# A helical minibinder against a SarA/Rot family regulator

The starting design is an 89-residue minibinder that lays two helices against a SarA/Rot family transcriptional regulator from Mammaliicoccus. Every structure and binding effect described here is computed, and none is measured.

Target sequence: MHNKLNAFNLNSKEHSVIDYIVKINSCISNIHNSITNNYKLNIDHFMVLLFIQHAKQQPCTLKDIKNKFGWYLVKINKSIKTLVQLKYVNKKRDEHDERIVLVSIHKNVESEVNHMIEDIILQYKDYYGAQNLAMVK

Starting design: GLSRRDRALMPVLPRDRRFLTALLRALQRRLRAARRARRRDRDIERAIERLIRRVQLNIALFDFLWDFLEDIDGDGDGGRRRRRRRRAA

Co-folded model of the target and the binder:
């Protein structure tokens, strides 16, 4: 059996797995710090904004966001609430079917959100690339 | 078009995403086992939970980074094209 599950069982190969985990965790920590320091948001807020801004269907629904982030459900609900309070995100019920909740980024902050997304994604690319290209060789 | 450095990331991302997905499943199994133990160690459970969250975030960021790089690569030397025509098709 030639699968990566054997490496995750922490046998004689655990040094390379541990090194990889440290690299991946540091990438997340670095962009989290950048988001906090430069934009006063946390990474959960950032991930919600990223999803809404790049959703294929506009405006996206609250159901779409919850389906994407079901693994993060409790924190995502709190994060959406905070983004609405901060006026980054608008929630409203559909005019014809009030069971549908529509979610969008406010027009007056759309440029700011686009800038933040590009800035953070480029940082993530650079952190990941710097650590993982050496492994690729 | 993509820089040489960015192009080198294209084959690495799906490889590492598969690796992270396998790691996530292994961590979830270990968390379930830790929760069923006769004497639960909540510090170990919290450590596993934190690592699971970090792996999940990286997987989500890999998916977006792949889309981001694909968009840049699709713009080519021939000029810019509307990304919408190339995304969902």
């Amino acid at each position: 059996m030639h699968n990566k599950l054997n490496a995750f069982n922490l046998n004689s190969k655990e040094h390379s797995v541990i090194d990889y985990i440290v690299k991946i965790n540091s990438c997340i920590s670095n962009i989290h710090n950048s988001i906090t320091n430069n934009y006063k948001l946390n990474i959960d807020h950032f991930m919600v904004l990223l999803f809404i801004q790049h959703a294929k269907q506009q405006p996206c629904t609250l159901k779409d966001i919850k389906n994407k982030f079901g693994w993060y459900l409790v924190k995502i609900n709190k994060s959406i609430k905070t983004l609405v309070q901060l006026k980054y995100v608008n929630k409203k019920r559909d005019e014809h079917d009030e069971r549908i909740v529509l979610v969008s980024i406010h027009k007056n902050v759309e440029s700011e959100v686009n800038h933040m997304i590009e800035d953070i994604i480029l940082q993530y690319k650079d952190y990941y690339g710097a650590q993982n290209l050496a492994m690729v060789k | 078009g993509l820089s040489r450095r960015d192009r080198a990331l294209m084959p690495v991302l799906p490889r590492d995403r598969r690796f992270l997905t396998a790691l996530l499943r292994a961590l979830q199994r270990r968390l379930r086992a830790a929760r069923r133990a006769r004497r639960r160690d909540r510090d170990i459970e919290r450590a596993i939970e934190r690592l699971i969250r970090r792996v999940q975030l990286n997987i989500a960021l890999f998916d977006f980074l792949w889309d981001f790089l694909e968009d840049i690569d699709g713009d080519g030397d021939g000029g810019r094209r509307r990304r919408r025509r190339r995304r969902a098709a």

Binder helix 1 runs past target Y20, K125 and Y128. Helix 2 sets L57, L61, F62, F64, L65 and F68 into a largely hydrophobic surface that includes target I28, M47, L50, I121 and Y124. Mutations always belong to the binder, and each variant is made from the current lead, initially the starting design.

## The core under helix 2

The first variant combines F19V, L61R and L65F. F19 rests on target Y20, L61 on target I31, M47 and Y124, and L65 on target Y124 and K125. It is predicted to bind far worse and is dropped. The binder shifts, with V19 meeting target V17, R61 forming a salt bridge to target D44, and F65 moving toward target F46. Charge and extra bulk probably suit this core poorly.

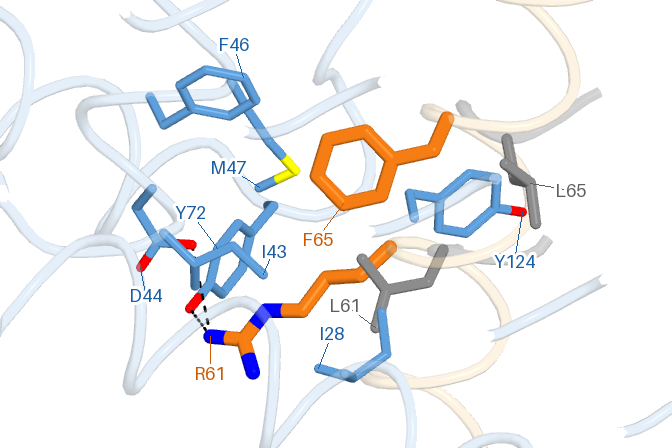
L61R and L65F near target D44, F46, M47 and Y124, with the old binder laid onto the new pose, old side chains gray, new ones orange and target residues blue. Only one of the repeated predictions is pictured each time, with dashes for its possible hydrogen bonds; the description keeps to bonds found in a majority of the models.

Next come L51A, at a residue grazing target I21, and F68W, at one lying against target I121 and L122. Predicted binding is about the same, so the lead stays. A51 loses contact, while W68 trades target I121 for K125, suggesting room for a larger ring.

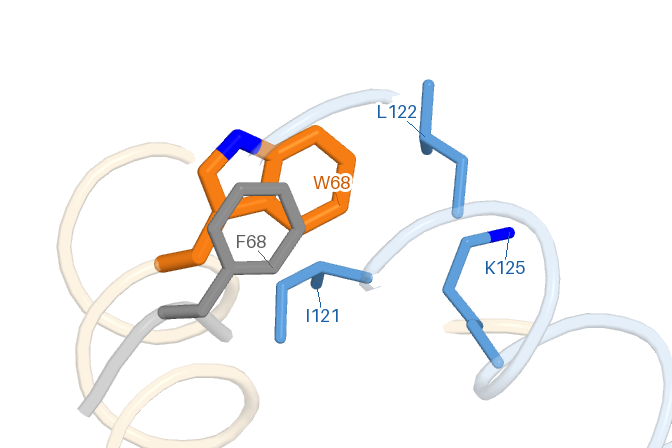
F68W with target I121, L122 and K125.

R54Y is paired with F64Y. R54 touches target I28 and hydrogen-bonds to target S29 and the N25 backbone, while F64 sits among target L50, H54, I117 and I121. This variant is predicted to bind better and becomes the current lead. In a shifted pose, Y54 spreads across target N25, I28, S29, H32 and I43, hydrogen-bonding to H32, and Y64 keeps the same neighbors. Broader packing may help, but neither mutation is tested alone.

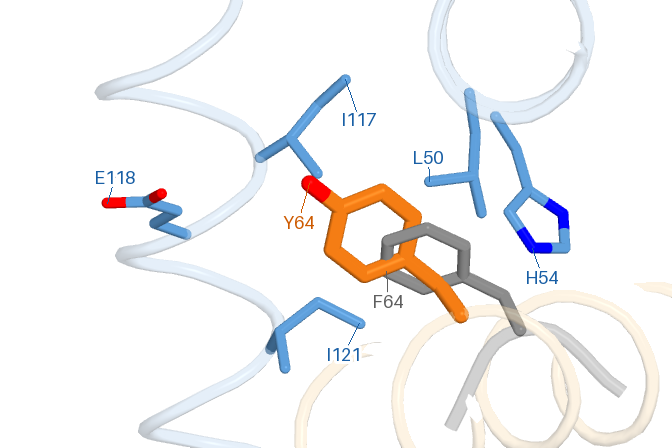
F64Y with target L50, H54, I117, E118 and I121.

## Helix 1 and the edges of the core

In this lead, R5 touches target L133 and F19 touches target V17. With R5Q and F19L, the design is predicted to bind about as well, and the lead is unchanged. Both contacts disappear, so neither seems essential here.

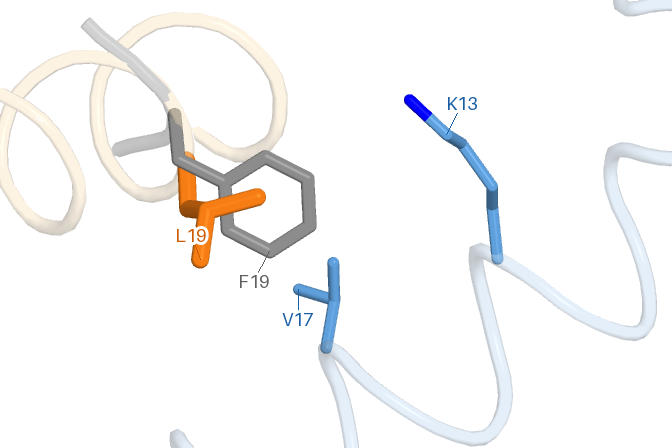
F19L with target K13 and V17.

Another variant carries A8R, N58D and D75G. A8 brushes target L133, N58 touches target I28 and hydrogen-bonds to target Y124, and D75 has no lasting partner. It is predicted to bind far worse and is discarded. D58 retains both partners, but the binder moves and D16 loses its hydrogen bond to target Y20. A charge beside the hydrophobic core is one plausible cause.

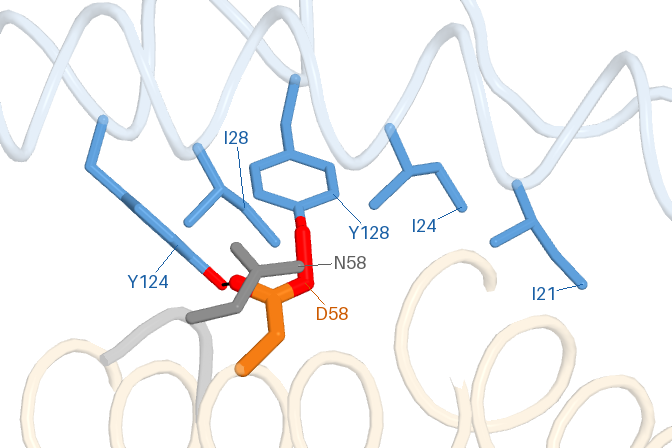
N58D with target I24, I28, Y124 and Y128.

R5Y changes the residue on target L133, and A60S one that just reaches target L50. Together they are predicted to bind far worse and are not kept. No reliable pose emerges, so contacts cannot explain the loss.

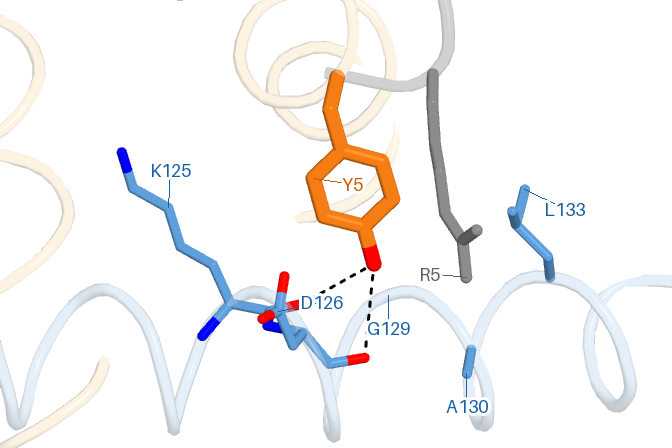
R5Y with target K125, G129, A130 and L133.

L9I alters a contact with target Y128 and G129, while I44R changes a residue outside the interface. Predicted binding hardly moves, and the lead stands. I9 keeps both neighbors and R44 finds none, consistent with a conservative swap plus a remote one.

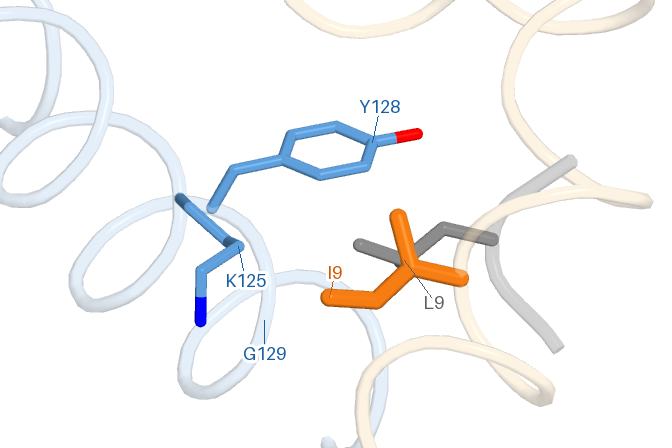
L9I with target K125, Y128 and G129.

D6E lengthens the residue salt-bridged to target K125, and T21V replaces one with no regular target contact. The pair is predicted to bind far worse and is set aside. Its placement is too uncertain to explain why, though preserving the charge evidently does not guarantee the outcome.

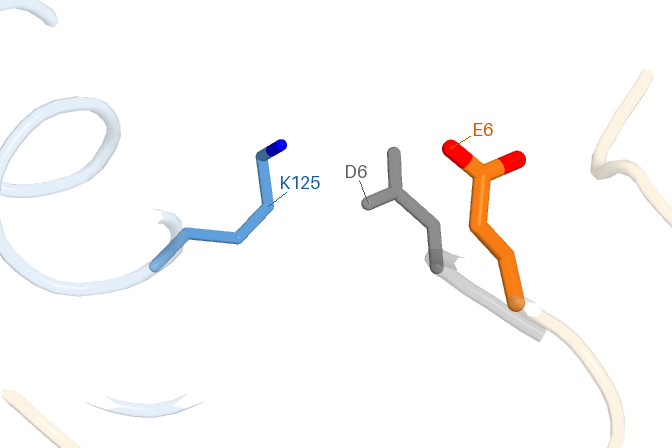
D6E near target K125, with the variant laid onto the earlier design's pose.

## The rim around target F69 and W71

L23M, R30Q and Q56L arrive together. L23 grazes target I21, R30 makes no contact, and Q56 hydrogen-bonds to target W71 and the F69 backbone. The variant is predicted to bind worse, leaving the lead in place. M23 and Q30 change little, while L56 leans on target M47 and W71. Leucine's side chain cannot hydrogen-bond, which may matter at this rim.

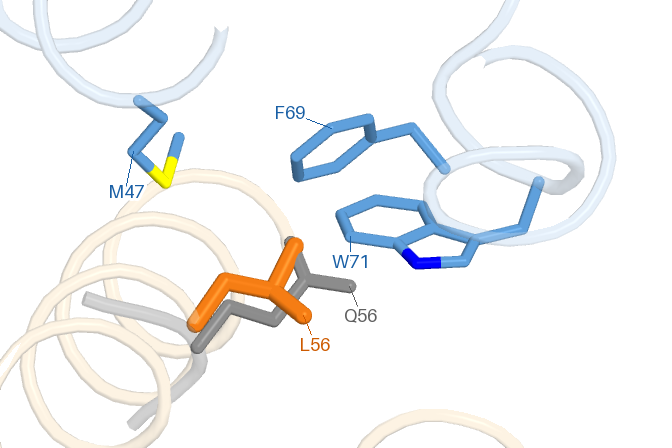
Q56L with target M47, F69 and W71.

The next combination is I48V, Y54I and Q56Y. I48 is off the interface, Y54 covers the patch around target I28 and H32, and Q56 has the hydrogen bonds just described. This design is predicted to bind better, and all three mutations enter the current lead. The pose adjusts, with I54 settling on target I24 and N25 and V48 remaining out of contact. Y56 lies against target K68, F69 and Y72 and hydrogen-bonds to the K68 backbone. Tyrosine plausibly suits this rim by offering both a ring and a polar group.

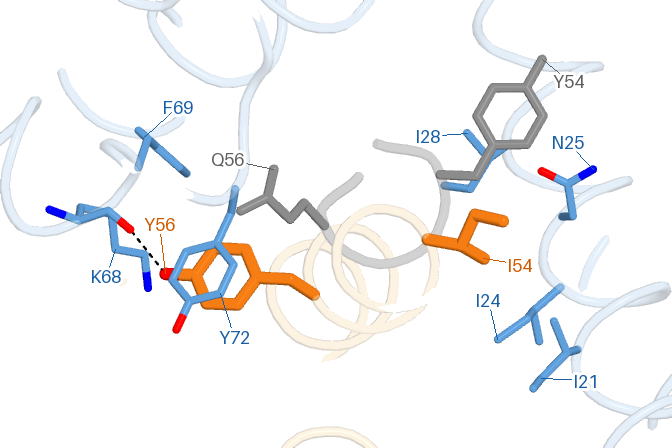
Y54I and Q56Y with target I24, N25, K68, F69 and Y72.

## Contacts along both helices

R5Y, L9I and Y56Q change the residues facing target L133, target Y128 and G129, and the rim, respectively. The result is predicted to bind far worse and is dropped. Y5 gains a hydrogen bond to the target A130 backbone, but I9 leaves target Y128 and Q56 only skims target F69. Lost rim packing may contribute, although R5Y has also accompanied an earlier loss.

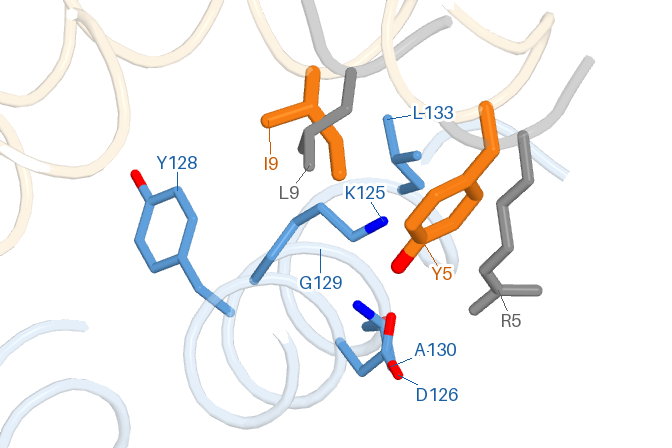
R5Y and L9I with target Y128, G129, A130 and L133.

Now consider L9V, D16Q and F68Y. L9 touches target Y128 and G129, D16 hydrogen-bonds to target Y20 and Y128, and F68 contacts target I121 and L122. The variant is predicted to bind worse and is not adopted. V9 loses contact, Q16 hydrogen-bonds only to target Y20, and Y68 exchanges target I121 for a hydrogen bond to E118. A looser hold on target Y128 is a reasonable suspect.

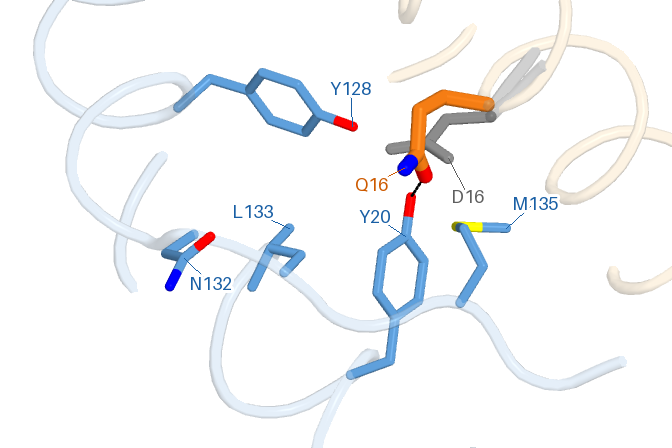
D16Q with target Y20, Y128, N132 and L133.

Y56Q returns with N58H and A60S. Y56 covers the rim, N58 touches target I24 and I28 while hydrogen-bonding to target Y124, and A60 brushes target M47. Predicted to bind far worse, this combination also leaves the lead unchanged. H58 keeps the hydrogen bond but loses target I28, and Q56 and S60 make only glancing contacts. The uncovered rim may again be part of the cost.

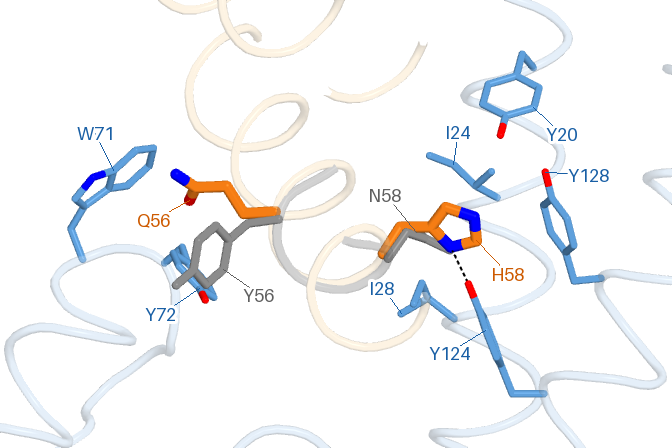
N58H and Y56Q with target I24, I28, W71, Y72 and Y124.

I54Y and Y56Q restore earlier residues where the lead touches target I24 and N25 and the rim. The design is predicted to bind worse and is not kept. Y54 returns to target H32, and Q56 to the target F69 backbone. Since V48 remains, the earlier gain probably comes from position 54, position 56 or both.

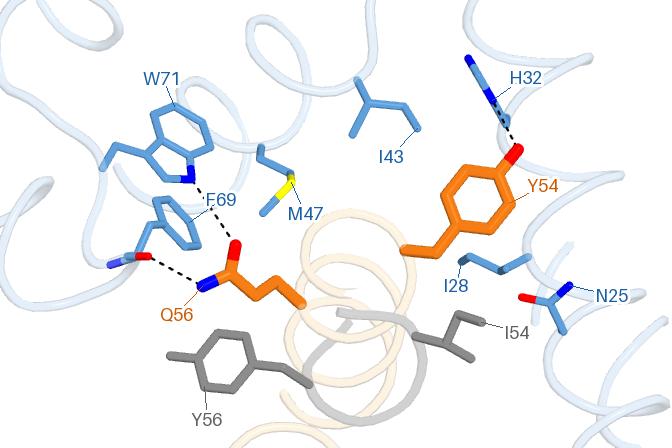
I54Y and Y56Q with target I28, H32, I43 and F69.

R5Y with I54Y changes the contacts at target L133 and at target I24 and N25. This pair is predicted to bind far worse, and the lead holds. Y5 still touches target L133, while Y54 trades target I24 for I28. The contacts do little to explain so large a drop.

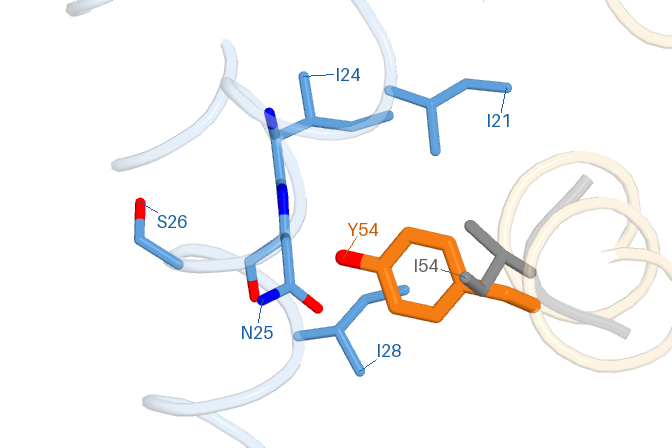
I54Y with target I21, I24, N25 and I28.

I44R, away from the interface, is then combined with I54Y, at the residue on target I24 and N25. Again the variant is predicted to bind far worse and is dropped. R44 touches nothing on the target, Y54 hydrogen-bonds to target H32, and Y56 loses target Y72. Because I44R was tolerated earlier, the likelier problem is Y54, which may fit poorly alongside Y56 despite appearing in an earlier lead.

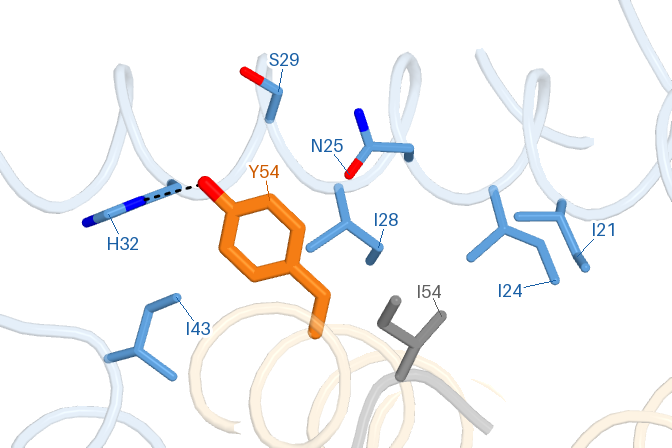
I54Y with target N25, I28, H32 and I43.

D6N, F19W and L65N replace the salt bridge to target K125, the ring on target V17 and Y20, and the leucine on target Y124 and K125. The variant is predicted to bind far worse and is not carried forward. The pose shifts and W19 additionally reaches target V136, but N6 loses contact and N65 leaves target Y124. Losing a charge pair and making the core more polar could both contribute.

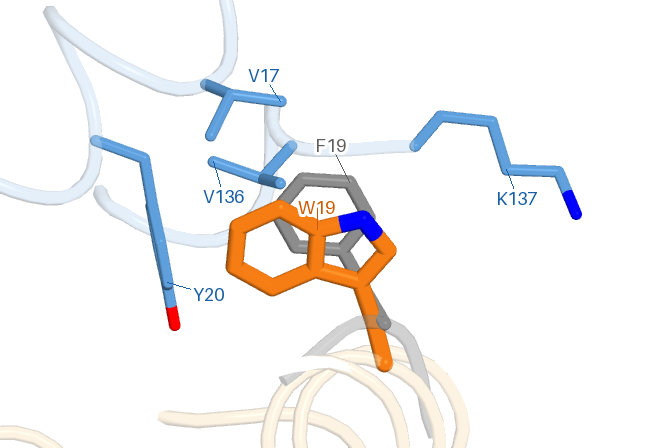
F19W with target V17, Y20, V136 and K137.

## What the target asks of a binder

The best design overall carries I48V, R54I, Q56Y and F64Y. It is predicted to bind far better than the start, with a confidently modelled interface.

Final design: GLSRRDRALMPVLPRDRRFLTALLRALQRRLRAARRARRRDRDIERAVERLIRIVYLNIALFDYLWDFLEDIDGDGDGGRRRRRRRRAA

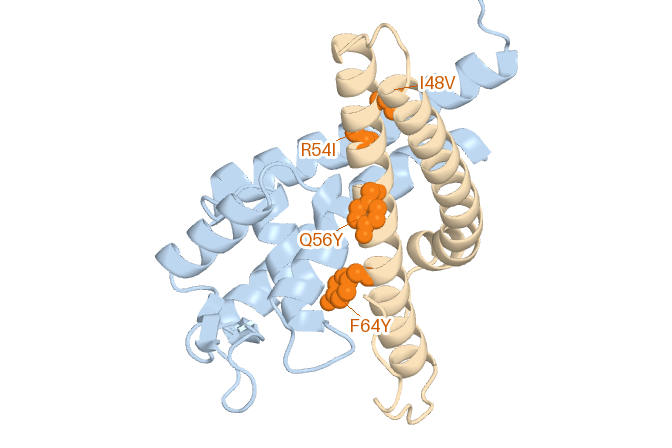
The whole final complex, with the target pale blue, the binder pale orange and side chains that differ from the start as orange spheres.

The predictions favor a hydrophobic face on binder helix 2, with leucines at 57, 61 and 65 and aromatics at 62, 64 and 68. Y64 also hydrogen-bonds to target H54 in the final model. They favor isoleucine at 54 against target I24 and N25, paired with tyrosine at 56 on the rim, and a small, neutral asparagine at 58 hydrogen-bonding to target Y124. On helix 1, they favor aspartates at 6, for target K125, and at 16, for target Y20 and Y128, with leucine at 9.

The predictions argue against charge at 58 or 61, a bulkier or polar residue at 65, tyrosine at 5, serine at 60, and tyrosines at both 54 and 56. Because every variant combines mutations, these preferences remain inferences about individual positions.